# Substitutions in a minibinder against a DUF4065 domain-containing protein from Candidatus Methanomethylicales

Target sequence: MSLLKSALLPSFISFLERHGLIRREDLMREDERGFLSRLKLQKLVFLARYFGLDMGYSFSLYIHGPYSPDLARDYYSLAAAPPAEGPVNLPGAFRREEFLSFVSAPGRDEEWLEAAATAADLAEVWSLEGEGSVRELTEHLKKMKPHVARHAEGAVRETLKIVGAGARAK

Starting binder sequence: MSKEELIIELIHDAGFEPYKLYSEEEFKEIVERIIKKMKENGIDEEEIEKQINFAKTIYEINKSR

Here is the predicted structure of the unmutated complex.
Amino acid sequence: MSLLKSALLPSFISFLERHGLIRREDLMREDERGFLSRLKLQKLVFLARYFGLDMGYSFSLYIHGPYSPDLARDYYSLAAAPPAEGPVNLPGAFRREEFLSFVSAPGRDEEWLEAAATAADLAEVWSLEGEGSVRELTEHLKKMKPHVARHAEGAVRETLKIVGAGARAK
Amino acid sequence: MSKEELIIELIHDAGFEPYKLYSEEEFKEIVERIIKKMKENGIDEEEIEKQINFAKTIYEINKSR
Repeated sequence: MSLLKSALLPSFISFLERHGLIRREDLMREDERGFLSRLKLQKLVFLARYFGLDMGYSFSLYIHGPYSPDLARDYYSLAAAPPAEGPVNLPGAFRREEFLSFVSAPGRDEEWLEAAATAADLAEVWSLEGEGSVRELTEHLKKMKPHVARHAEGAVRETLKIVGAGARAK
Repeated sequence: MSKEELIIELIHDAGFEPYKLYSEEEFKEIVERIIKKMKENGIDEEEIEKQINFAKTIYEINKSR
């Protein structure tokens, strides 16, 4: 059995599966559907950090959004091993309902999630915050990722709310 | 590992740092390393161009900020 960087990953995958955000059988496929499913997992692990669940994976920006090779190593290790005995509980600090509301709201498909994860990453790195940054971040996101342009402004606006970009000046 | 995941690993191994403010010469060198690694691994020219255009877009945005 391989050691995972985060012991919480199997429990998080089970949580996502229970809520219909991923299908375990799709996650392990060797075709395009499998790749897209693993990309979705990448975005969800990345975004969970803003809701109190940081599993310690390192992310950097690639053409499909934030991506963590060490997370990829771990979910491939899980695919090679049978399910572990009873999963470790997710921490109480994880704001499950807020996370689900953010990632599952109507109209928030995989392209919306890519836009949101990319927006969150850029906002954090560039220290962008508040409503005054919506236009700038939206314009950059559209230029970088034309395929998610239809979601860009909405995803940026919602993401700036969760990144702490609206930190009060007091 | 999918082809797309291999490409990410090759770009990572080339040392591309998306948020680094490269000089023009430094960016030219990183692009050449990415292209070399992708060609050595059989990645077709259309895909290579797509990845380089993405890197160029980030480079230009970083410079303009």

All structures and effects on binding were computed by a predictive model rather than measured.

## Trial 1

In silico, the binder substitutions Tyr19Ile, Ile61His and Arg65His were predicted to lower affinity greatly, and the starting design remained the current lead. No reliable complex emerged. Tyr19 had hydrogen-bonded to target Asp121, Ile61 had rested against target Trp126, His140 and Met144, and Arg65 had formed a salt bridge with target Glu136. Isoleucine lacks a hydroxyl and histidine is polar but mostly uncharged, so all three interactions may have suffered.

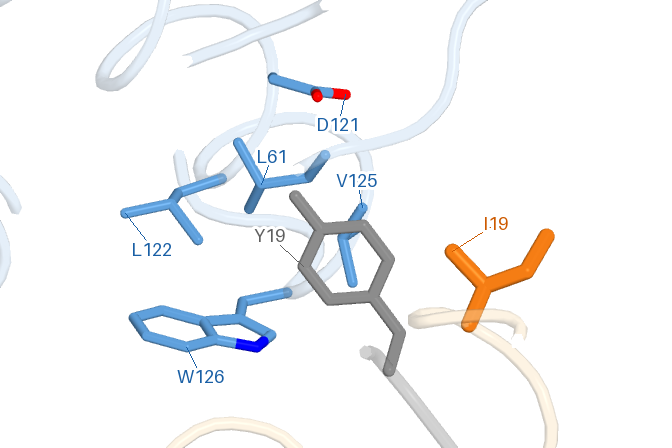
Tyr19Ile near target Leu61, Asp121, Leu122 and Val125, with the old side chain gray, the new one orange and target residues blue. These views use one predicted model apiece and draw its polar contacts as dashes; the text follows the consensus of the predictions, so the two can differ.

## Trial 2

For predicted binding, His12Ile with Phe16Trp was beneficial, and this variant became the current lead. In the first helix, His12 had only grazed target Tyr62, whereas Ile12 packed against both Tyr62 and Pro69. In the following loop, Trp16 reached Tyr62, which Phe16 had not consistently done. Added hydrophobic contact with these rings plausibly explained the gain.

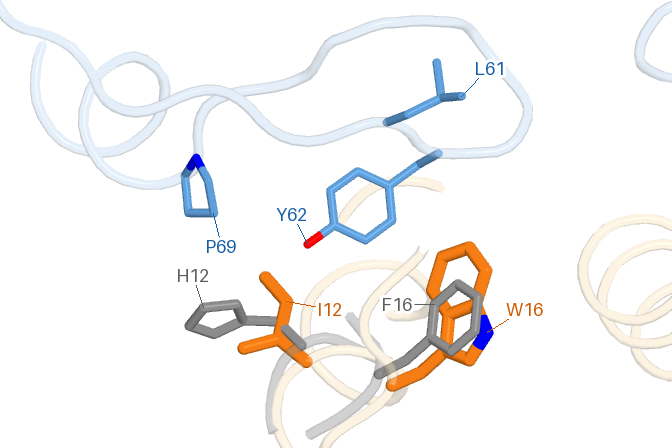
His12Ile and Phe16Trp near target Leu61, Tyr62 and Pro69.

## Trial 3

The Glu5Lys, Ile7Glu, Thr57Ile and Ile58Leu mutant was expected to bind more avidly than the current lead, and replaced it. Lys5 lay against target Ala72 and Tyr76, giving up the glutamate's hydrogen bonds and its salt bridge to target Arg38. Binder Glu4 took over that bridge, and Ser2 hydrogen-bonded to Tyr76. Glu7 made no lasting contact, while Ile57 and Leu58 preserved the third helix's packing on target Met144. No single substitution could be credited.

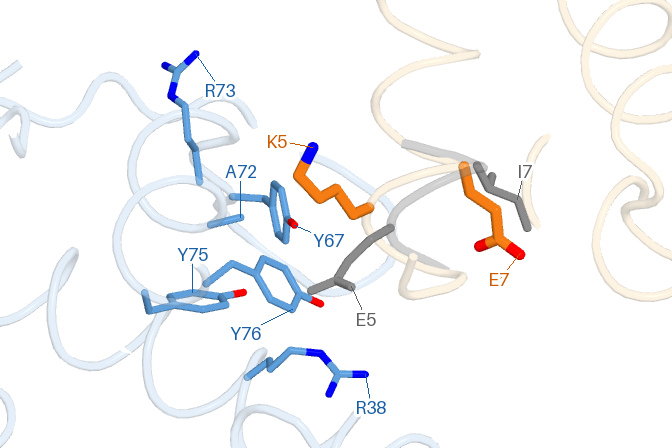
Glu5Lys and Ile7Glu near target Arg38, Tyr67, Ala72 and Tyr76.

## Trial 4

Ile8Ala, Glu9Gln and Arg33Lys together were predicted to be roughly neutral and were not kept. Ala8 still met target Tyr62 and Tyr67, Gln9 reached target Pro69, and position 33 stayed off the interface. Binder Glu7 gained a hydrogen bond to Tyr62 as Ile12 and Trp16 lost touch with that ring, perhaps an even exchange.

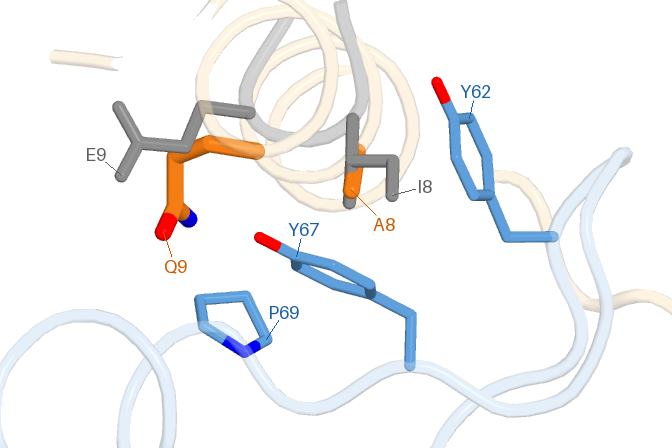
Ile8Ala and Glu9Gln near target Tyr62, Tyr67 and Pro69.

## Trial 5

When Ile8Ala and Lys50Glu were introduced, the modelled complex was about as tight as before, so the current lead stood. Ala8 retained only target Tyr67, while binder Glu4 and Glu7 replaced Ile12 and Trp16 on target Tyr62. Position 50, in the third helix, merely brushed target Ile63 with either charge, which may explain why the reversal was tolerated.

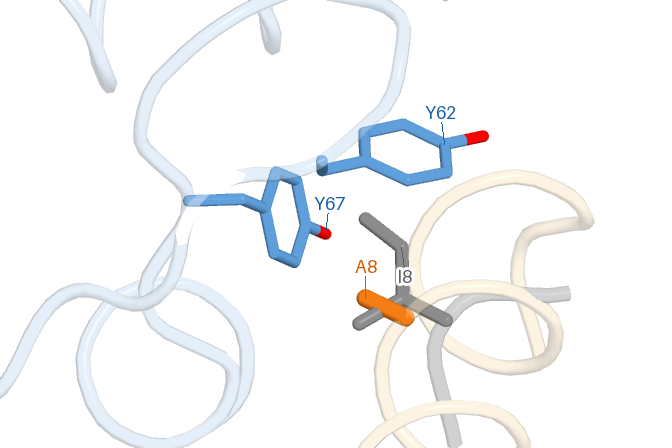
Ile8Ala near target Tyr62 and Tyr67.

## Trial 6

With Glu4Asp, Lys5Asp and Pro18Ala, the complex was predicted to form far less readily, and the variant was dropped. Asp4 kept target Phe35 but lost the salt bridge to Arg38, possibly because aspartate is shorter. Asp5 exchanged packing on target Ala72 and Tyr76 for a hydrogen bond to Tyr67, and Ala18 still touched target Leu61. New binder contacts with target Trp126 apparently did not compensate.

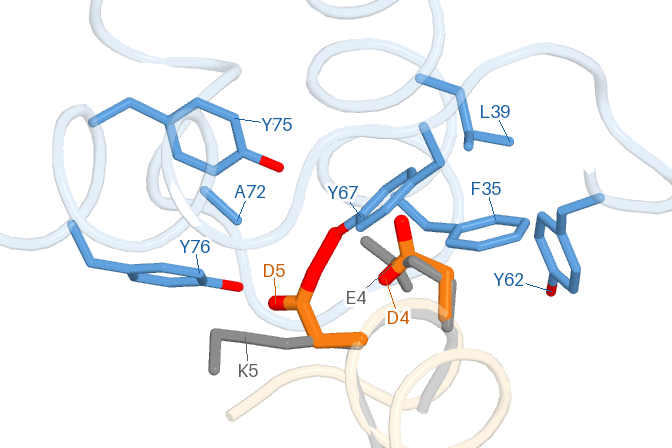
Lys5Asp and Glu4Asp near target Phe35, Tyr67, Ala72 and Tyr76.

## Trial 7

In silico, Ile8Ala, Glu9Gln and Lys50Glu left affinity essentially unaltered and were not adopted. Ala8 stayed against target Tyr62 and Tyr67, while Gln9 and Glu50 only skimmed the target. Binder Glu4 and Glu7 again displaced Ile12 and Trp16 at Tyr62, suggesting that this ring accepted different partners.

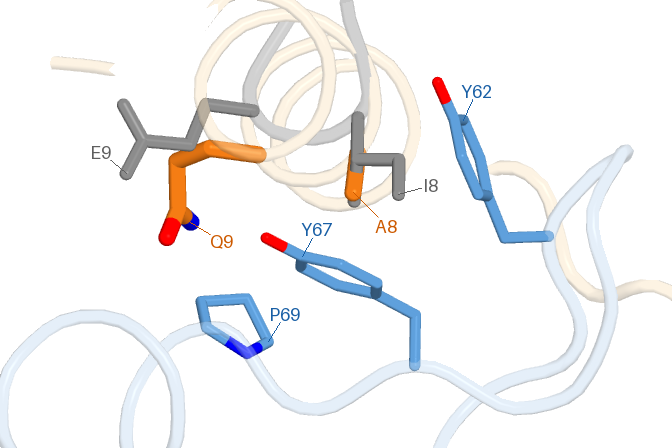
Ile8Ala and Glu9Gln beside target Tyr62, Tyr67 and Pro69.

## Trial 8

Ile11Tyr with Pro18His was very harmful to predicted binding and was discarded. Tyr11 packed on target Tyr62 as isoleucine had, and His18 added hydrogen bonds to target Asp121 and the Leu61 backbone. However, neighboring binder Tyr19 lost its packing on target Leu61 and Leu122, and Ile12 left Tyr62. The larger side chains may have unsettled the existing fit.

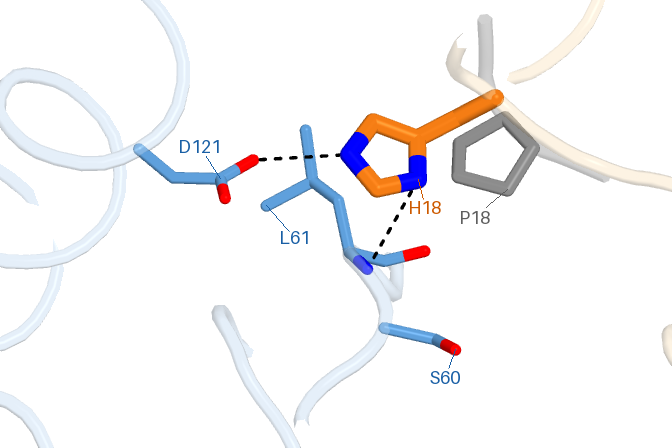
Pro18His near target Ser60, Leu61 and Asp121.

## Trial 9

The Ile8Ala, Glu9Gln and Met38Leu mutant was expected to bind much as the current lead did, and was set aside. Position 38, in the binder's second helix, had no persistent target contact before or after. Ala8 and Gln9 made the same contacts as in trial 4, and binder Glu7 again bonded to target Tyr62 as Ile12 and Trp16 withdrew.

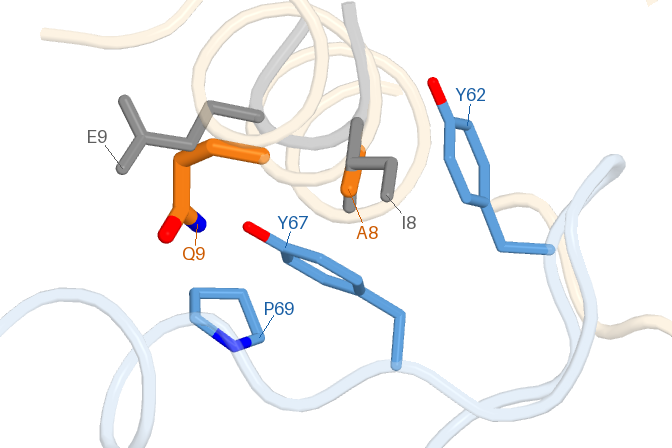
Ile8Ala and Glu9Gln with target Tyr62, Tyr67 and Pro69.

## Trial 10

Phe54Ala, Leu58Phe and Ile61Glu gave a much poorer predicted binder, which was not retained. No dependable pose was obtained. All three original third-helix residues had packed on target Met144, with Phe54 also covering target Leu61, Tyr62 and Ile63. Removing that ring and placing a charge at binder position 61 probably disrupted this hydrophobic face.

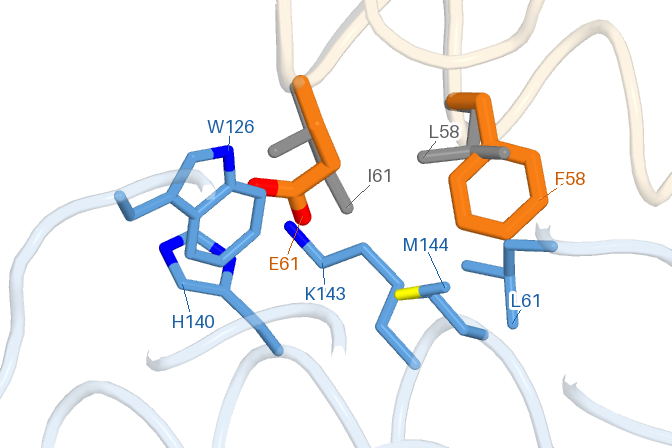
Ile61Glu and Leu58Phe, overlaid on the earlier pose, near target Trp126, His140 and Met144.

## Trial 11

When Ile8Ala, Glu9Gln and Ala14Ile were introduced, the modelled complex was tighter, and all three were carried forward. Ala8 kept target Tyr62 and Tyr67, and Gln9 grazed Pro69. Binder Glu4 gained packing on target Leu39 and a backbone hydrogen bond with Tyr62, although Ile12 and Trp16 left Tyr62 and Ile61 left target Met144. Since the first two substitutions had appeared in neutral variants, Ala14Ile may have made the difference. Position 14 had no steady target contact, so any effect was presumably indirect.

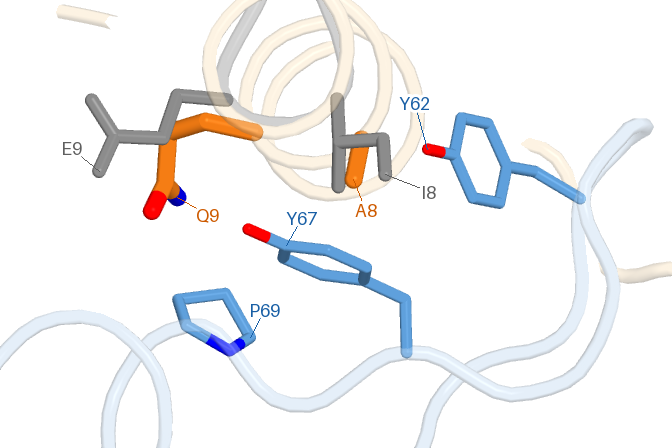
Ile8Ala and Glu9Gln alongside target Tyr62, Tyr67 and Pro69.

## Trial 12

With Leu58Phe and Arg65Leu, the complex was expected to form less readily, and the current lead stood. Phe58 added target Leu61 and Leu122 to the leucine's contacts with Trp126 and Met144. Leu65 still packed on Trp126 but lost the hydrogen bond to its backbone and the salt bridge to target Glu136. Those polar losses may have outweighed the extra packing.

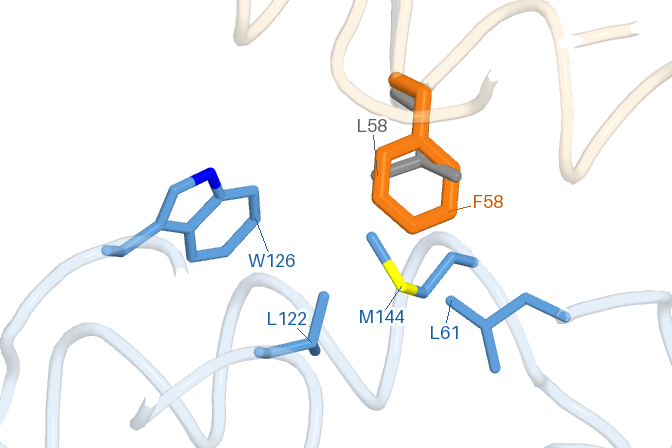
Leu58Phe near target Leu61, Leu122, Trp126 and Met144.

## Trial 13

In silico, Glu4Leu, Glu7Tyr and Arg65Glu lowered affinity sharply and were rejected. The variant could not be placed with confidence. Glu4 and Arg65 had formed salt bridges with target Arg38 and Glu136, and Glu7 had lain against target Tyr62. Leucine cannot form the first bridge, and glutamate would probably repel Glu136.

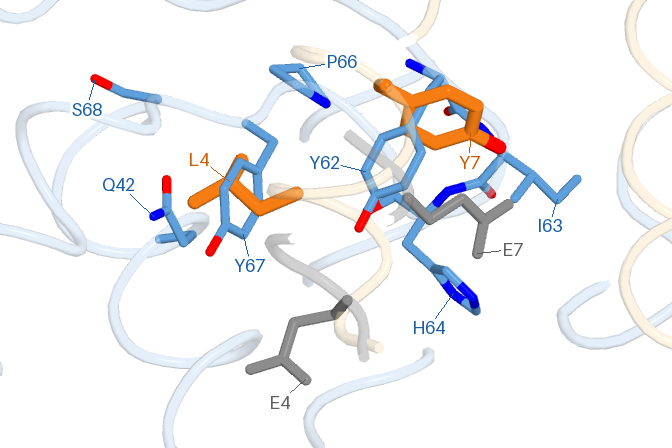
Glu4Leu and Glu7Tyr, overlaid on the earlier pose, near target Tyr62, Ile63 and Tyr67.

## Trial 14

For modelled binding, Glu7Val with Phe54Leu was severely harmful, and neither was kept. Val7 still touched target Tyr62. Leu54 held target Ile63 and Met144 but lost Leu61, Tyr62 and Lys145, while binder Ala8 and Ile11 also left Tyr62. Leucine seemed too small to span the surface that phenylalanine had covered.

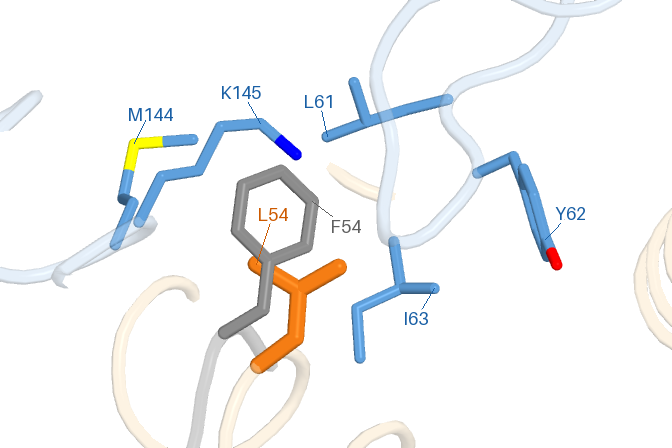
Phe54Leu near target Leu61, Tyr62, Ile63, Met144 and Lys145.

## Trial 15

The Glu47Met, Phe54Tyr and Leu58Phe mutant was predicted to bind less avidly than the current lead, which was retained. Met47 traded a hydrogen bond to target His64 for packing on Ile63, and Phe58 gained target Leu61 and Leu122 but left Trp126. Tyr54 lost the same contacts as Leu54 had, suggesting that an added hydroxyl also fitted poorly.

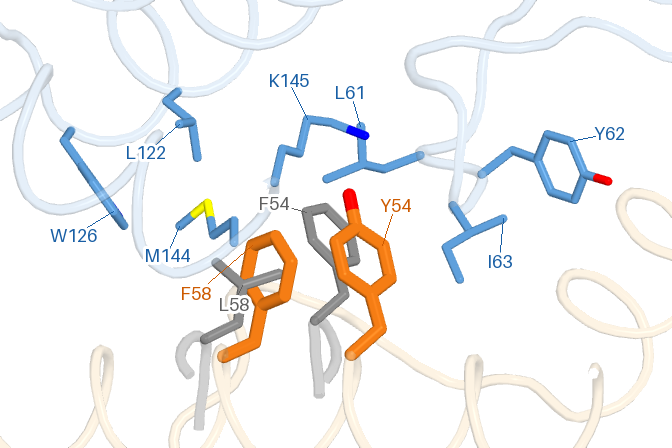
Phe54Tyr and Leu58Phe near target Leu61, Tyr62, Ile63 and Met144.

## Trial 16

Gln9Tyr with Lys50Trp produced a far weaker predicted binder and was not pursued. Tyr9 lost the marginal contact with target Pro69, while Trp50 kept target Ile63 and reached His147. Binder Glu4 lost its backbone hydrogen bond with target Tyr62, and Lys5 left target Tyr67 and Ala72. The bulky rings may have shifted the first helix.

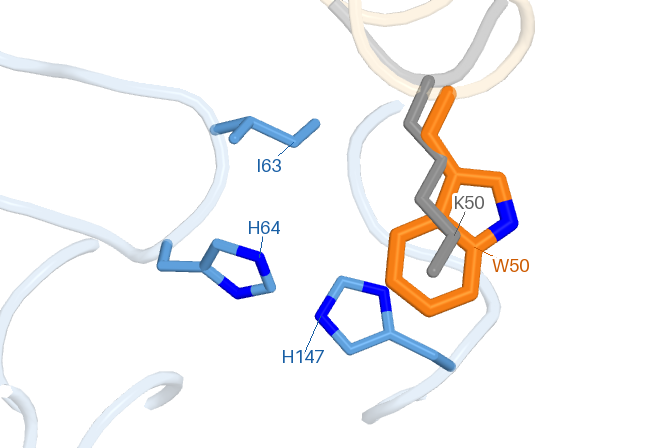
Lys50Trp near target Ile63, His64 and His147.

## Trial 17

When Ile12Val and Leu58Met were introduced, the predicted complex was weaker, so the current lead was unchanged. The shorter Val12 lost target Pro69 and scarcely reached Ser60, while Met58 exchanged target Trp126 for Leu61. Binder Glu4 also lost target Leu39 and its backbone hydrogen bond. Either substitution could have loosened the fit.

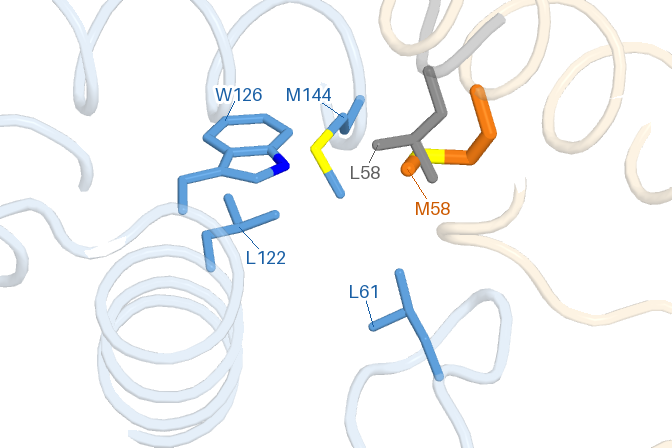
Leu58Met near target Leu61, Leu122, Trp126 and Met144.

## Trial 18

With Gln9Lys, Glu47Arg and Phe54Val, the complex was expected to form far less readily, and the variant was dropped. No credible pose was found. Gln9 had been peripheral, but Glu47 had hydrogen-bonded to target His64 and Phe54 had spanned target Leu61, Tyr62, Ile63 and Met144. Losing the phenyl ring was a plausible cause, though it was not tested alone.

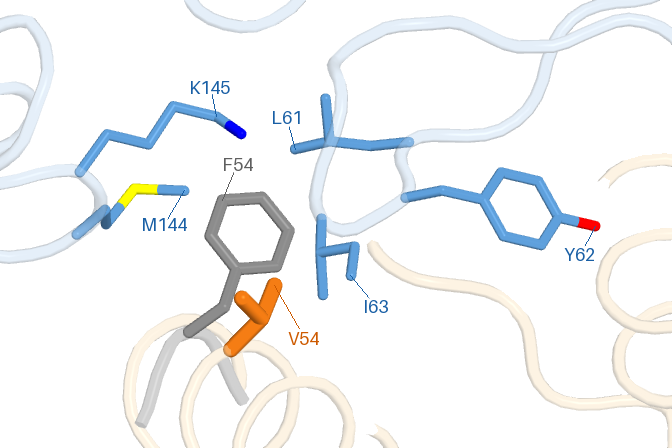
Phe54Val near target Leu61, Tyr62, Ile63, Met144 and Lys145.

## Final design

The best design came from trial 11 and carried Glu5Lys, Ile7Glu, Ile8Ala, Glu9Gln, His12Ile, Ala14Ile, Phe16Trp, Thr57Ile and Ile58Leu. It had a confidently modelled interface and was predicted to bind far better than the starting design.

Final binder sequence: MSKEKLEAQLIIDIGWEPYKLYSEEEFKEIVERIIKKMKENGIDEEEIEKQINFAKILYEINKSR

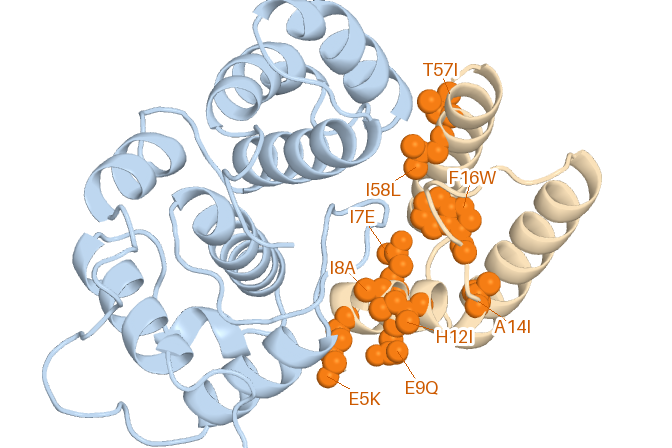
The final complex, with the target pale blue, the binder pale orange and side chains differing from the start as orange spheres.

The predictions favored hydrophobic coverage of the target's Leu61–Ile63 loop and the surface around Trp126 and Met144. On the binder, this meant phenylalanine at 54, aliphatic residues at 11, 12, 57, 58 and 61, and Pro18 beside Tyr19, which also bonded to target Asp121. Alanine sufficed at position 8. Long charged side chains were favored at both ends, with Glu4 paired to target Arg38, Lys5 lying on target Tyr67 and Ala72, and Arg65 paired to target Glu136.

Although substitutions were only tested in combination, the predictions argued against replacing Phe54, breaking either salt bridge, or putting polar residues at binder position 61. Variants with aromatic rings at binder positions 7, 9, 11, 18, 50 or 58 also fared worse, even where the ring gained contacts.